# Designing a minibinder for a polymerase beta nucleotidyltransferase domain-containing protein

The target was a bacterial polymerase beta nucleotidyltransferase domain-containing protein.

Target sequence: MAVKSSKEVDEIVKRYYTLLIRAGFPLEKVILFGSNTRNRQNENSDIDIAIVLKKYSKDRFTTRLELMKFSREFDEIIEPHPFLSAELDGSDPFISEILDNGIEVQL

Starting binder sequence: SKEFFEKLKKLLEDGNADETVKLLKDNPKIAKFEIEYNKEFYDYLVKYFSGPAGYTKDGRKILRVIVDILN

Backbone model:
């Protein structure tokens, strides 16, 4: 089984983004991070993306579950991680790593 | 019920992902009811999955089962 190319990953993420926009999510931007920025070890590796939103539906957890429901159309290889635009200030070490090592997807 | 919540909580805190998945899959109606109607249980899950554990491979596996149960 082949490791997905960076072009294939980009196309998958753009299709997912289109689905989320149609569903009405208040998207700000999408950041690719994790294995698809640095490594190619596992052909079944998830595509980790930060979904930056202007607001959550109820809270981060509920929003994450909603985003994961929509990833089912992609054989659940997309791992969505919701964050608010207001949280992108580098105060949280996990968010700082996404900002430092992630690649914003051109939409 | 309370027994289900305490058992799930212990498995999560012990880091026992395979047994957590099994408990959820063996009790889908109870799990769905507790997530939807037990505020203390829901708040626990929010806290647990908002921390580092929610972003591990094991945390993701458990969340996929929860998504399946809710849908």

All structures and outcomes here were computed rather than measured, with each effect inferred by comparing predicted interfaces.

## Leu45 to Glu

Once the binder's Leu45 was replaced with Glu, the predicted interaction was severely undermined. Leu45, in helix 4, had rested against the target's Phe61, and the mutant could not be placed on the target with confidence. A carboxylate is costly to strip of water, which probably made it a poor neighbor for that aromatic ring.

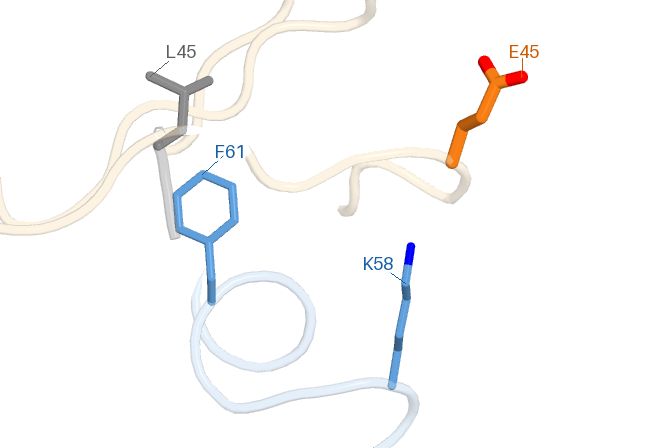
Leu45 to Glu, laid onto the parent's pose, with the old side chain in gray, the new one in orange and the target's Lys58 and Phe61 in blue. Dashes in these pictures mark polar contacts in a single prediction; some don't hold up in repeat predictions, and the text doesn't count them.

## Leu70 to Phe

With Phe in place of the binder's Leu70, recognition of the target was predicted to deteriorate. Leu70, in helix 5, had only grazed the target's Leu65, whereas Phe packed against it. However, the binder's Val67 and Asn71 both lost contact with the target's Lys69, suggesting that the larger ring fitted at its neighbors' expense.

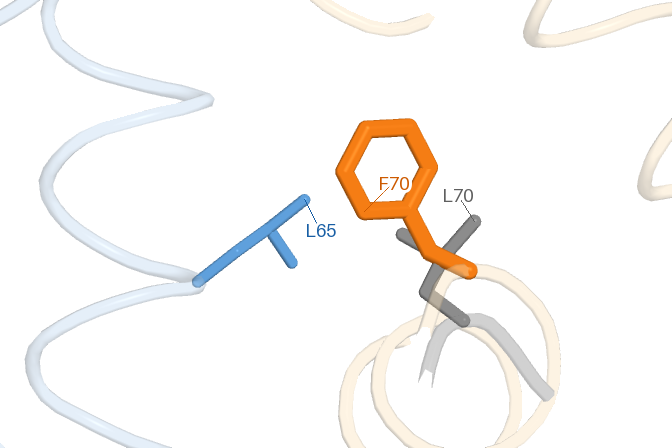
Leu70 to Phe, shown with the target's Leu65.

## Leu63 to Val

For the Leu63 to Val mutant, modelled binding was stronger than that of the parent sequence. At this helix 5 position, Val touched the same target residues as Leu: Phe61, Arg64 and Met68.

Nearby, the binder's Val46 gained contact with the target's Asp59, while its Tyr42 lost a hydrogen bond to that residue. The binder's Arg60 gave up a salt bridge to the target's Asp46 but also escaped the like charge of the target's Arg64. These mixed changes offered no single explanation. The Val63 mutant became the parent sequence.

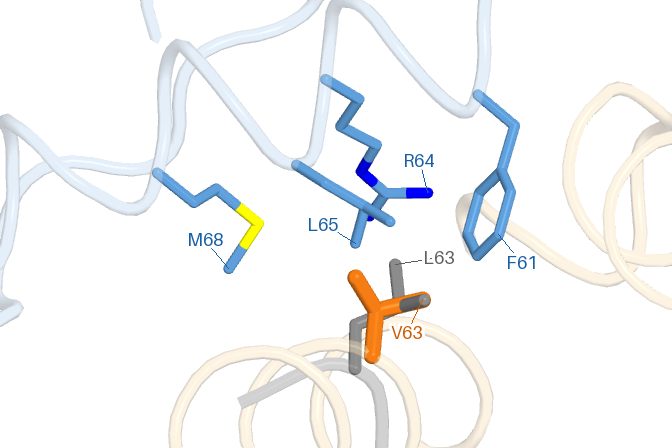
Leu63 to Val, shown with the target's Phe61, Arg64, Leu65 and Met68.

## Arg64 to Met

Changing the binder's Arg64 to Met seemed to hurt predicted binding badly. From helix 5, the arginine had formed salt bridges with the target's Glu76 and Glu79 and a hydrogen bond to the Glu76 backbone. Met still lay against the target's Met68 and Glu76 but made none of those polar links. This acidic patch apparently needed the charged tip as well as the long side chain.

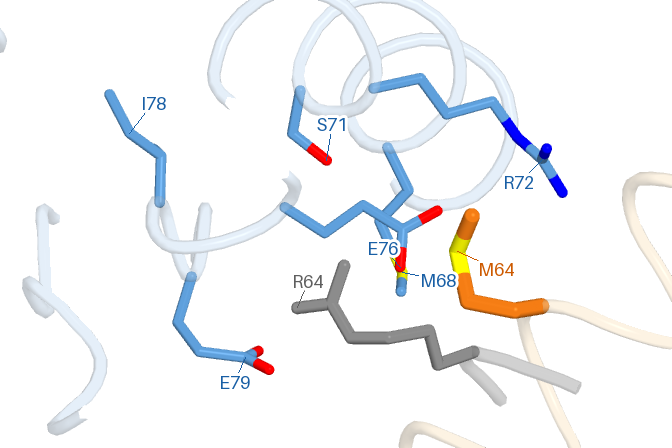
Arg64 to Met, with target residues including Met68, Glu76 and Glu79.

## Ser50 to Phe

The prediction flagged Ser50 to Phe as probably far looser than the parent sequence. The binder's Ser50, in helix 4, had made a backbone hydrogen bond to the target's Arg60, and Phe exchanged it for packing against that residue.

The binder's Tyr55 also left the target's Phe94 and picked up contacts with the target's Arg64, Glu79 and Pro80. The bulky ring may have pushed the adjoining loop into a less favorable arrangement.

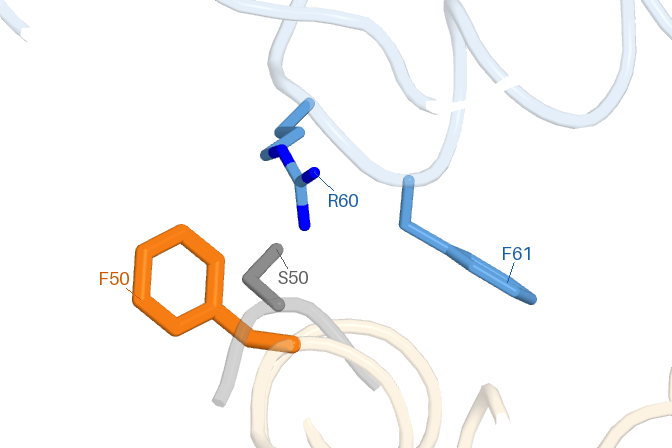
Ser50 to Phe, shown with the target's Arg60 and Phe61.

## Asn71 to Asp

All told, the Asn71 to Asp mutant was predicted to bind about as well as the parent sequence. The binder's last residue, Asn71, had touched the target's Lys69, while Asp formed a salt bridge with the target's Arg72 instead. Ion pairs at a chain end often add little because water competes for both partners, which may have applied here. The replacement was not kept.

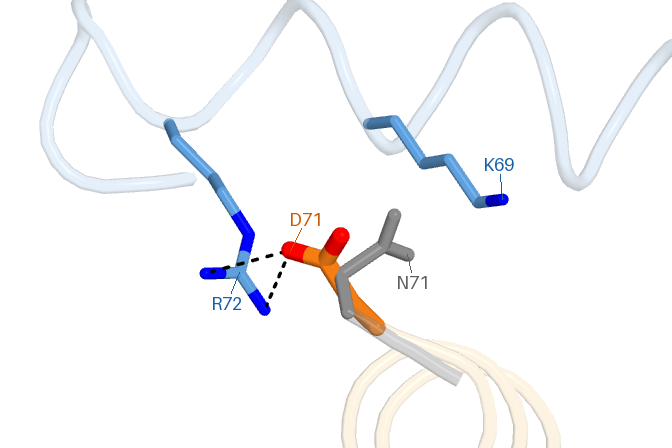
Asn71 to Asp, shown with the target's Lys69 and Arg72.

## Phe49 to Glu

Once the binder's Phe49 became Glu, the modelled interaction was greatly weakened. Phe49 had sat against the target's Phe61, one turn along helix 4 from Leu45, and the mutant yielded no reliable binding arrangement. A charged group again seemed unable to stand in for a hydrophobic one beside that ring.

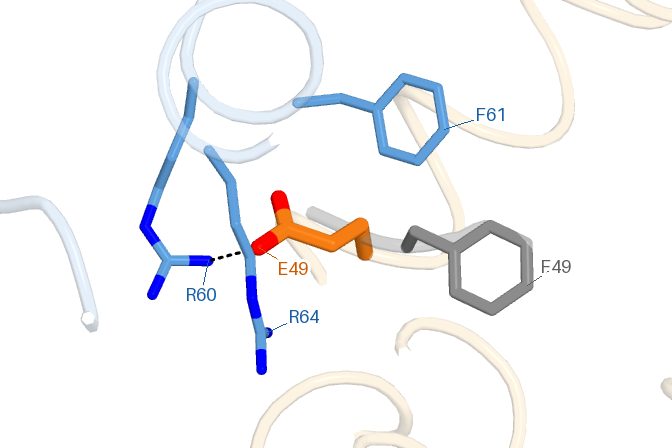
Phe49 to Glu, shown with the target's Arg60, Phe61 and Arg64.

## Phe49 to Leu

With Leu replacing the binder's Phe49, recognition was expected to continue essentially unaltered. Leu kept the contact with the target's Phe61, suggesting that the position needed a hydrophobic side chain but not necessarily an aromatic one.

The binder's Arg60 and Arg64 gained salt bridges to the target's Asp46, while its Leu45 and Tyr55 lost their contacts with the target's Phe61 and Phe94, respectively. With no net advantage, Phe49 stayed.

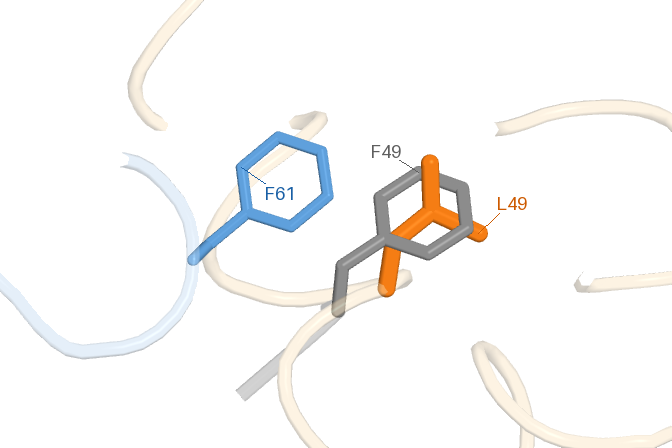
Phe49 to Leu, shown with the target's Phe61.

## Asn71 to Ile

For the Asn71 to Ile mutant, computed binding was weaker than that of the parent sequence. Ile kept the contact with the target's Lys69 and added one with its Arg72, and the binder's Val67 also reached Lys69. The contacts therefore did not explain the decline, though these charged surroundings may have favored polar residues such as Asn and Asp.

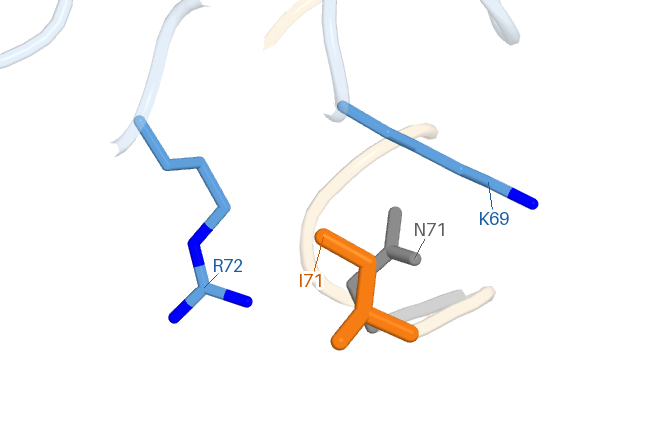
Asn71 to Ile, shown with the target's Lys69 and Arg72.

## Tyr55 to Gly

The Tyr55 to Gly change seemed to do substantial harm in the prediction. From the loop between the binder's helices 4 and 5, Tyr55 had packed against the target's His81 and Phe94 and hydrogen-bonded to the target's Arg60.

Gly made no lasting contact, and the binder's Arg64 also lost its salt bridge to the target's Glu79. Removing the ring probably cost both packing surface and loop rigidity.

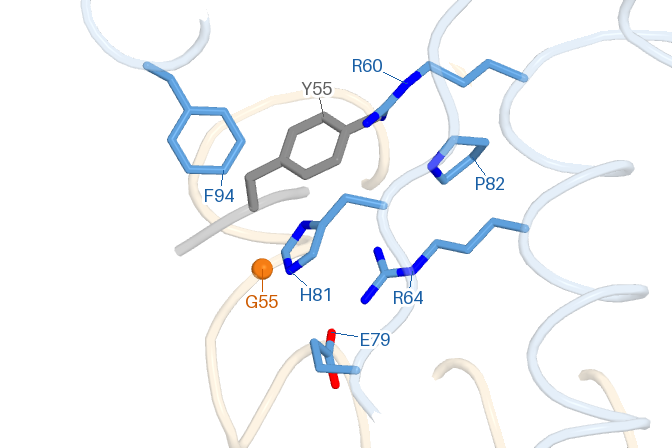
Tyr55 to Gly, with target residues including Arg60, His81 and Phe94.

## Val63 to Gln

Val63 to Gln was flagged as probably tighter than the parent sequence in the modelling. The binder's Val63 had packed against the target's Phe61, Arg64 and Met68. Gln lay against the target's Leu65 and Met68 and hydrogen-bonded to the target's Arg64, which also gained a backbone hydrogen bond from the binder's Phe49.

The binder's Arg60 traded its salt bridge with the target's Asp48 for one with Glu79 and came to rest on the target's Met68. Gln plausibly suited this mixed site because its slender stem could pack while its amide accepted a hydrogen bond. This mutant became the new parent sequence.

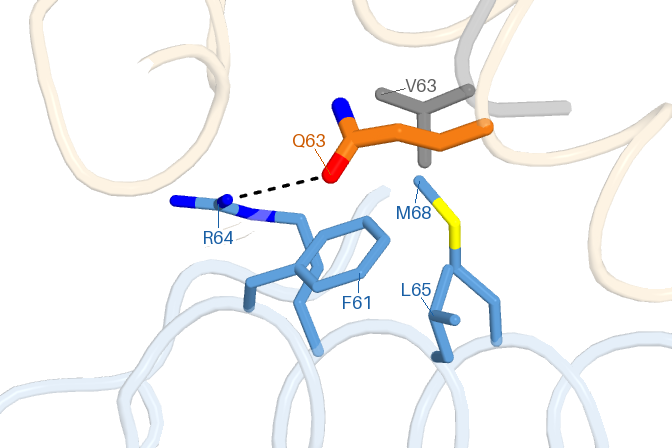
Val63 to Gln, shown with the target's Phe61, Arg64, Leu65 and Met68.

## Arg64 to Met alongside Gln63

All told, replacing the binder's Arg64 with Met in the new parent sequence gave much weaker predicted binding. Here the arginine had formed salt bridges with the target's Glu76 and Glu79, plus hydrogen bonds to its Ser71 and the backbone of its Ile78.

Met retained packing on the target's Met68 and reached its Arg72, including through a backbone hydrogen bond. As in the Val63 background, the charged network appeared to be what Met could not replace.

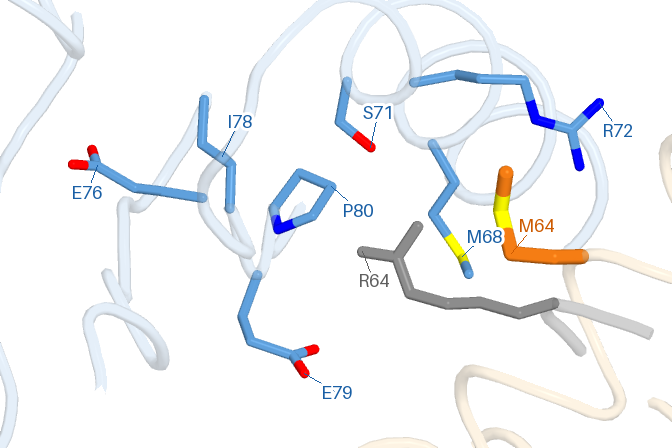
Arg64 to Met, with target residues including Ser71, Arg72, Glu76, Ile78 and Glu79.

## Arg60 to His

Once the binder's Arg60 was changed to His, the computed interaction was sharply undermined. His preserved this helix 5 position's packing against the target's Met68 and Glu79, but the salt bridge to Glu79 disappeared, as did the one from the binder's Arg64.

New salt bridges from the binder's Lys57 to the target's Asp46 and Glu79 did not make up the difference. Shorter and mostly neutral, histidine was probably a poor match for this acidic surface.

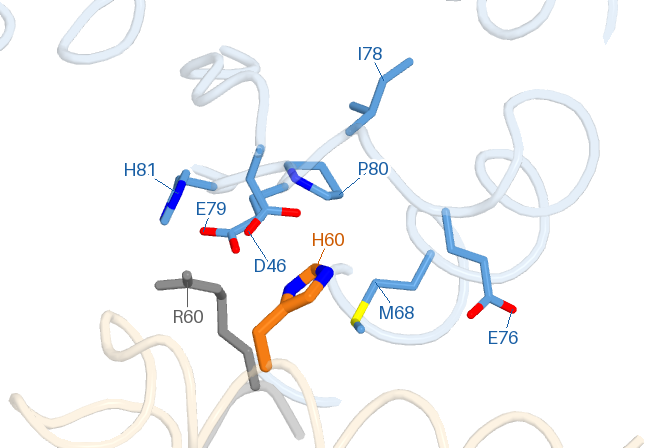
Arg60 to His, with target residues including Asp46, Met68 and Glu79.

## Tyr55 to Arg

With Arg substituted for the binder's Tyr55, recognition was predicted to worsen. Arg kept the contact with the target's Phe94 and added a salt bridge to its Asp92, but brought a positive charge close to the target's Arg60. Repulsion and the loss of the aromatic ring may together have outweighed the new ion pair. The penalty was milder than with Gly, consistent with some packing surviving.

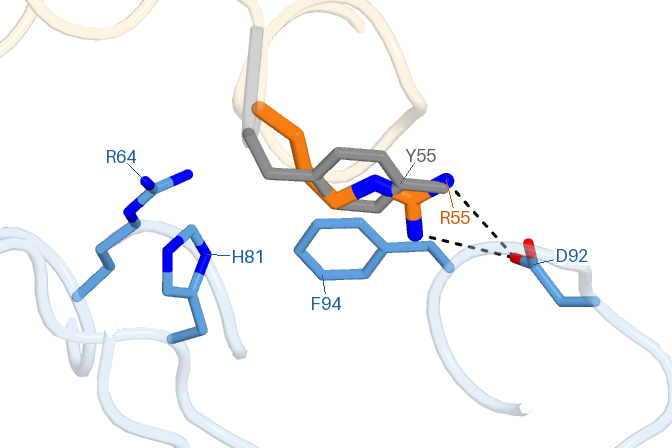
Tyr55 to Arg, shown with the target's Arg64, His81, Asp92 and Phe94.

## Leu45 to Lys

For the Leu45 to Lys mutant, predicted binding was far weaker than that of the parent sequence. The binder's Leu45 had helped cover the target's Phe61, and with Lys no dependable complex emerged. Since Glu had fared similarly, the likely problem was a charge of either sign in a hydrophobic position.

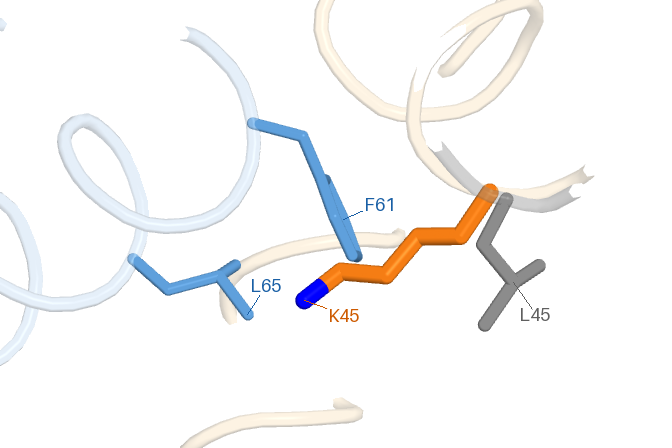
Leu45 to Lys, laid onto the parent's pose, with the target's Phe61 and Leu65.

## Ser50 to Asp

Changing the binder's Ser50 to Asp seemed to hurt modelled binding. Asp kept the backbone hydrogen bond to the target's Arg60 and added a salt bridge to it, while the binder's own Arg60 lost contact with the target's Met68. The contacts did not clearly account for the result, but together with the Phe mutant it hinted that a small, neutral residue fitted best.

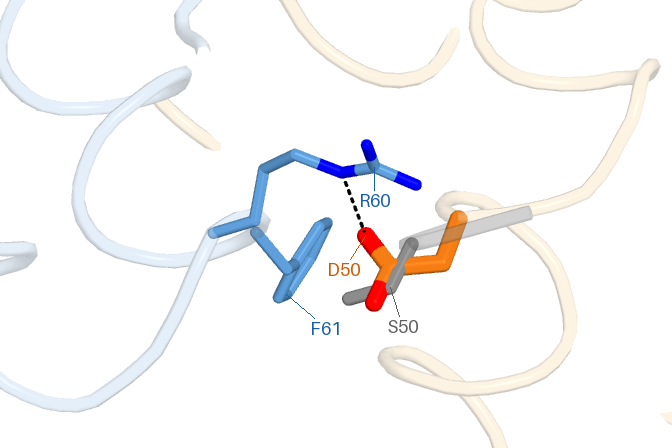
Ser50 to Asp, shown with the target's Arg60 and Phe61.

## Phe49 to Gln

The prediction flagged Phe49 to Gln as probably much looser than the parent sequence. The binder's Phe49 had packed on the target's Phe61 and made a backbone hydrogen bond to the target's Arg64, whereas the mutant's placement was uncertain. With Leu tolerated earlier and Glu not, this suggested that even uncharged polarity was unwelcome here.

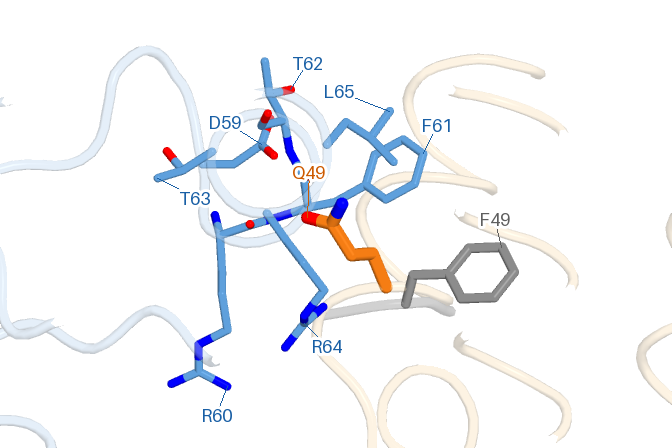
Phe49 to Gln, laid onto the parent's pose, with target residues including Arg60, Phe61 and Arg64.

## Gln63 to Trp

All told, the Gln63 to Trp mutant was expected to bind far more weakly. The binder's Gln63 had hydrogen-bonded to the target's Arg64 while fitting against its Leu65 and Met68, and Trp left no trustworthy model of the complex. Because Leu, Val and Gln had all been accommodated, the rigid indole was most likely too large.

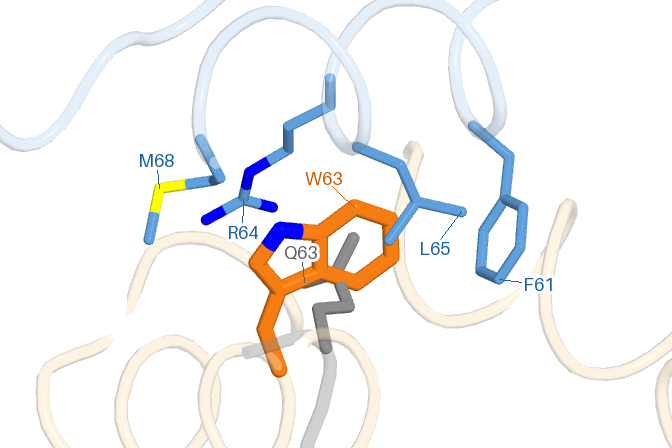
Gln63 to Trp, shown with the target's Phe61, Arg64, Leu65 and Met68.

## Gly54 to Lys

Once the binder's Gly54 was replaced with Lys, the predicted interaction was weakened. This loop glycine had only brushed the target's Arg64. Lys made a backbone hydrogen bond to that residue and packed against the target's Arg60.

In exchange, the binder's Phe49 and Ser50 lost their backbone hydrogen bonds to those arginines, and the binder's Arg60 left the target's Met68. A long, positive side chain may have disturbed the loop's fit against this basic patch, and Gly54 was retained.

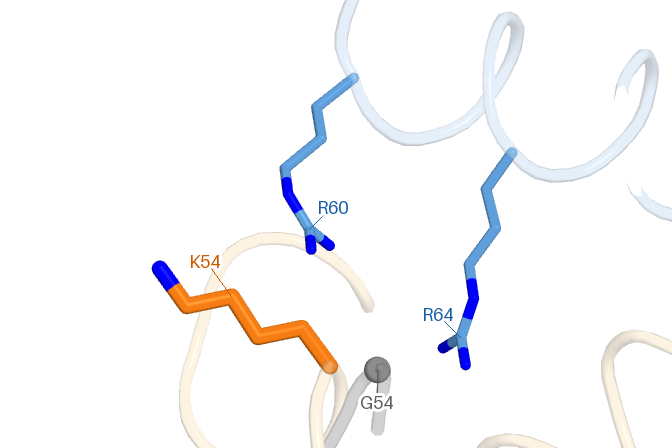
Gly54 to Lys, shown with the target's Arg60 and Arg64.

## What this target wants from a binder

The best design overall differed from the start only by Leu63 to Gln, reached by way of Val. It was predicted to bind better than the starting binder, with a confidently modelled interface.

Final binder sequence: SKEFFEKLKKLLEDGNADETVKLLKDNPKIAKFEIEYNKEFYDYLVKYFSGPAGYTKDGRKIQRVIVDILN

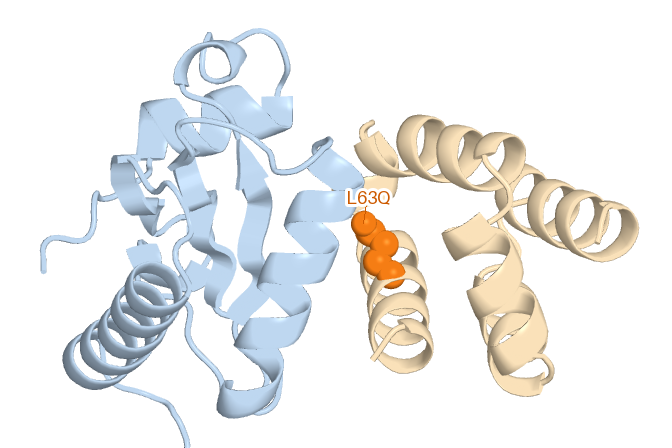
The final complex, with the target in pale blue, the binder in pale orange and the changed side chain, Gln63, as orange spheres.

The predictions favored a hydrophobic face around the target's Phe61, supplied by the binder's Tyr42, Leu45, Val46 and Phe49. Leu could serve at position 49, but charge at 45 and polar or charged residues at 49 were strongly disfavored. In the binder's loop, they favored Tyr55 against the target's Phe94.

On helix 5, they favored arginines at binder positions 60 and 64, facing the target's acidic Glu76 and Glu79. Between them, position 63 did best with Gln, which could pack against the target's Leu65 and Met68 while hydrogen-bonding to the target's Arg64.

The predictions argued against bulky rings at binder positions 50, 63 and 70, and preferred Ser at 50, Gly at 54 and Asn or Asp at 71. Salt bridges added at positions 50, 55 and 71 brought no predicted gain, so keeping the existing hydrophobic face and arginine network appeared to matter more than adding contacts around them.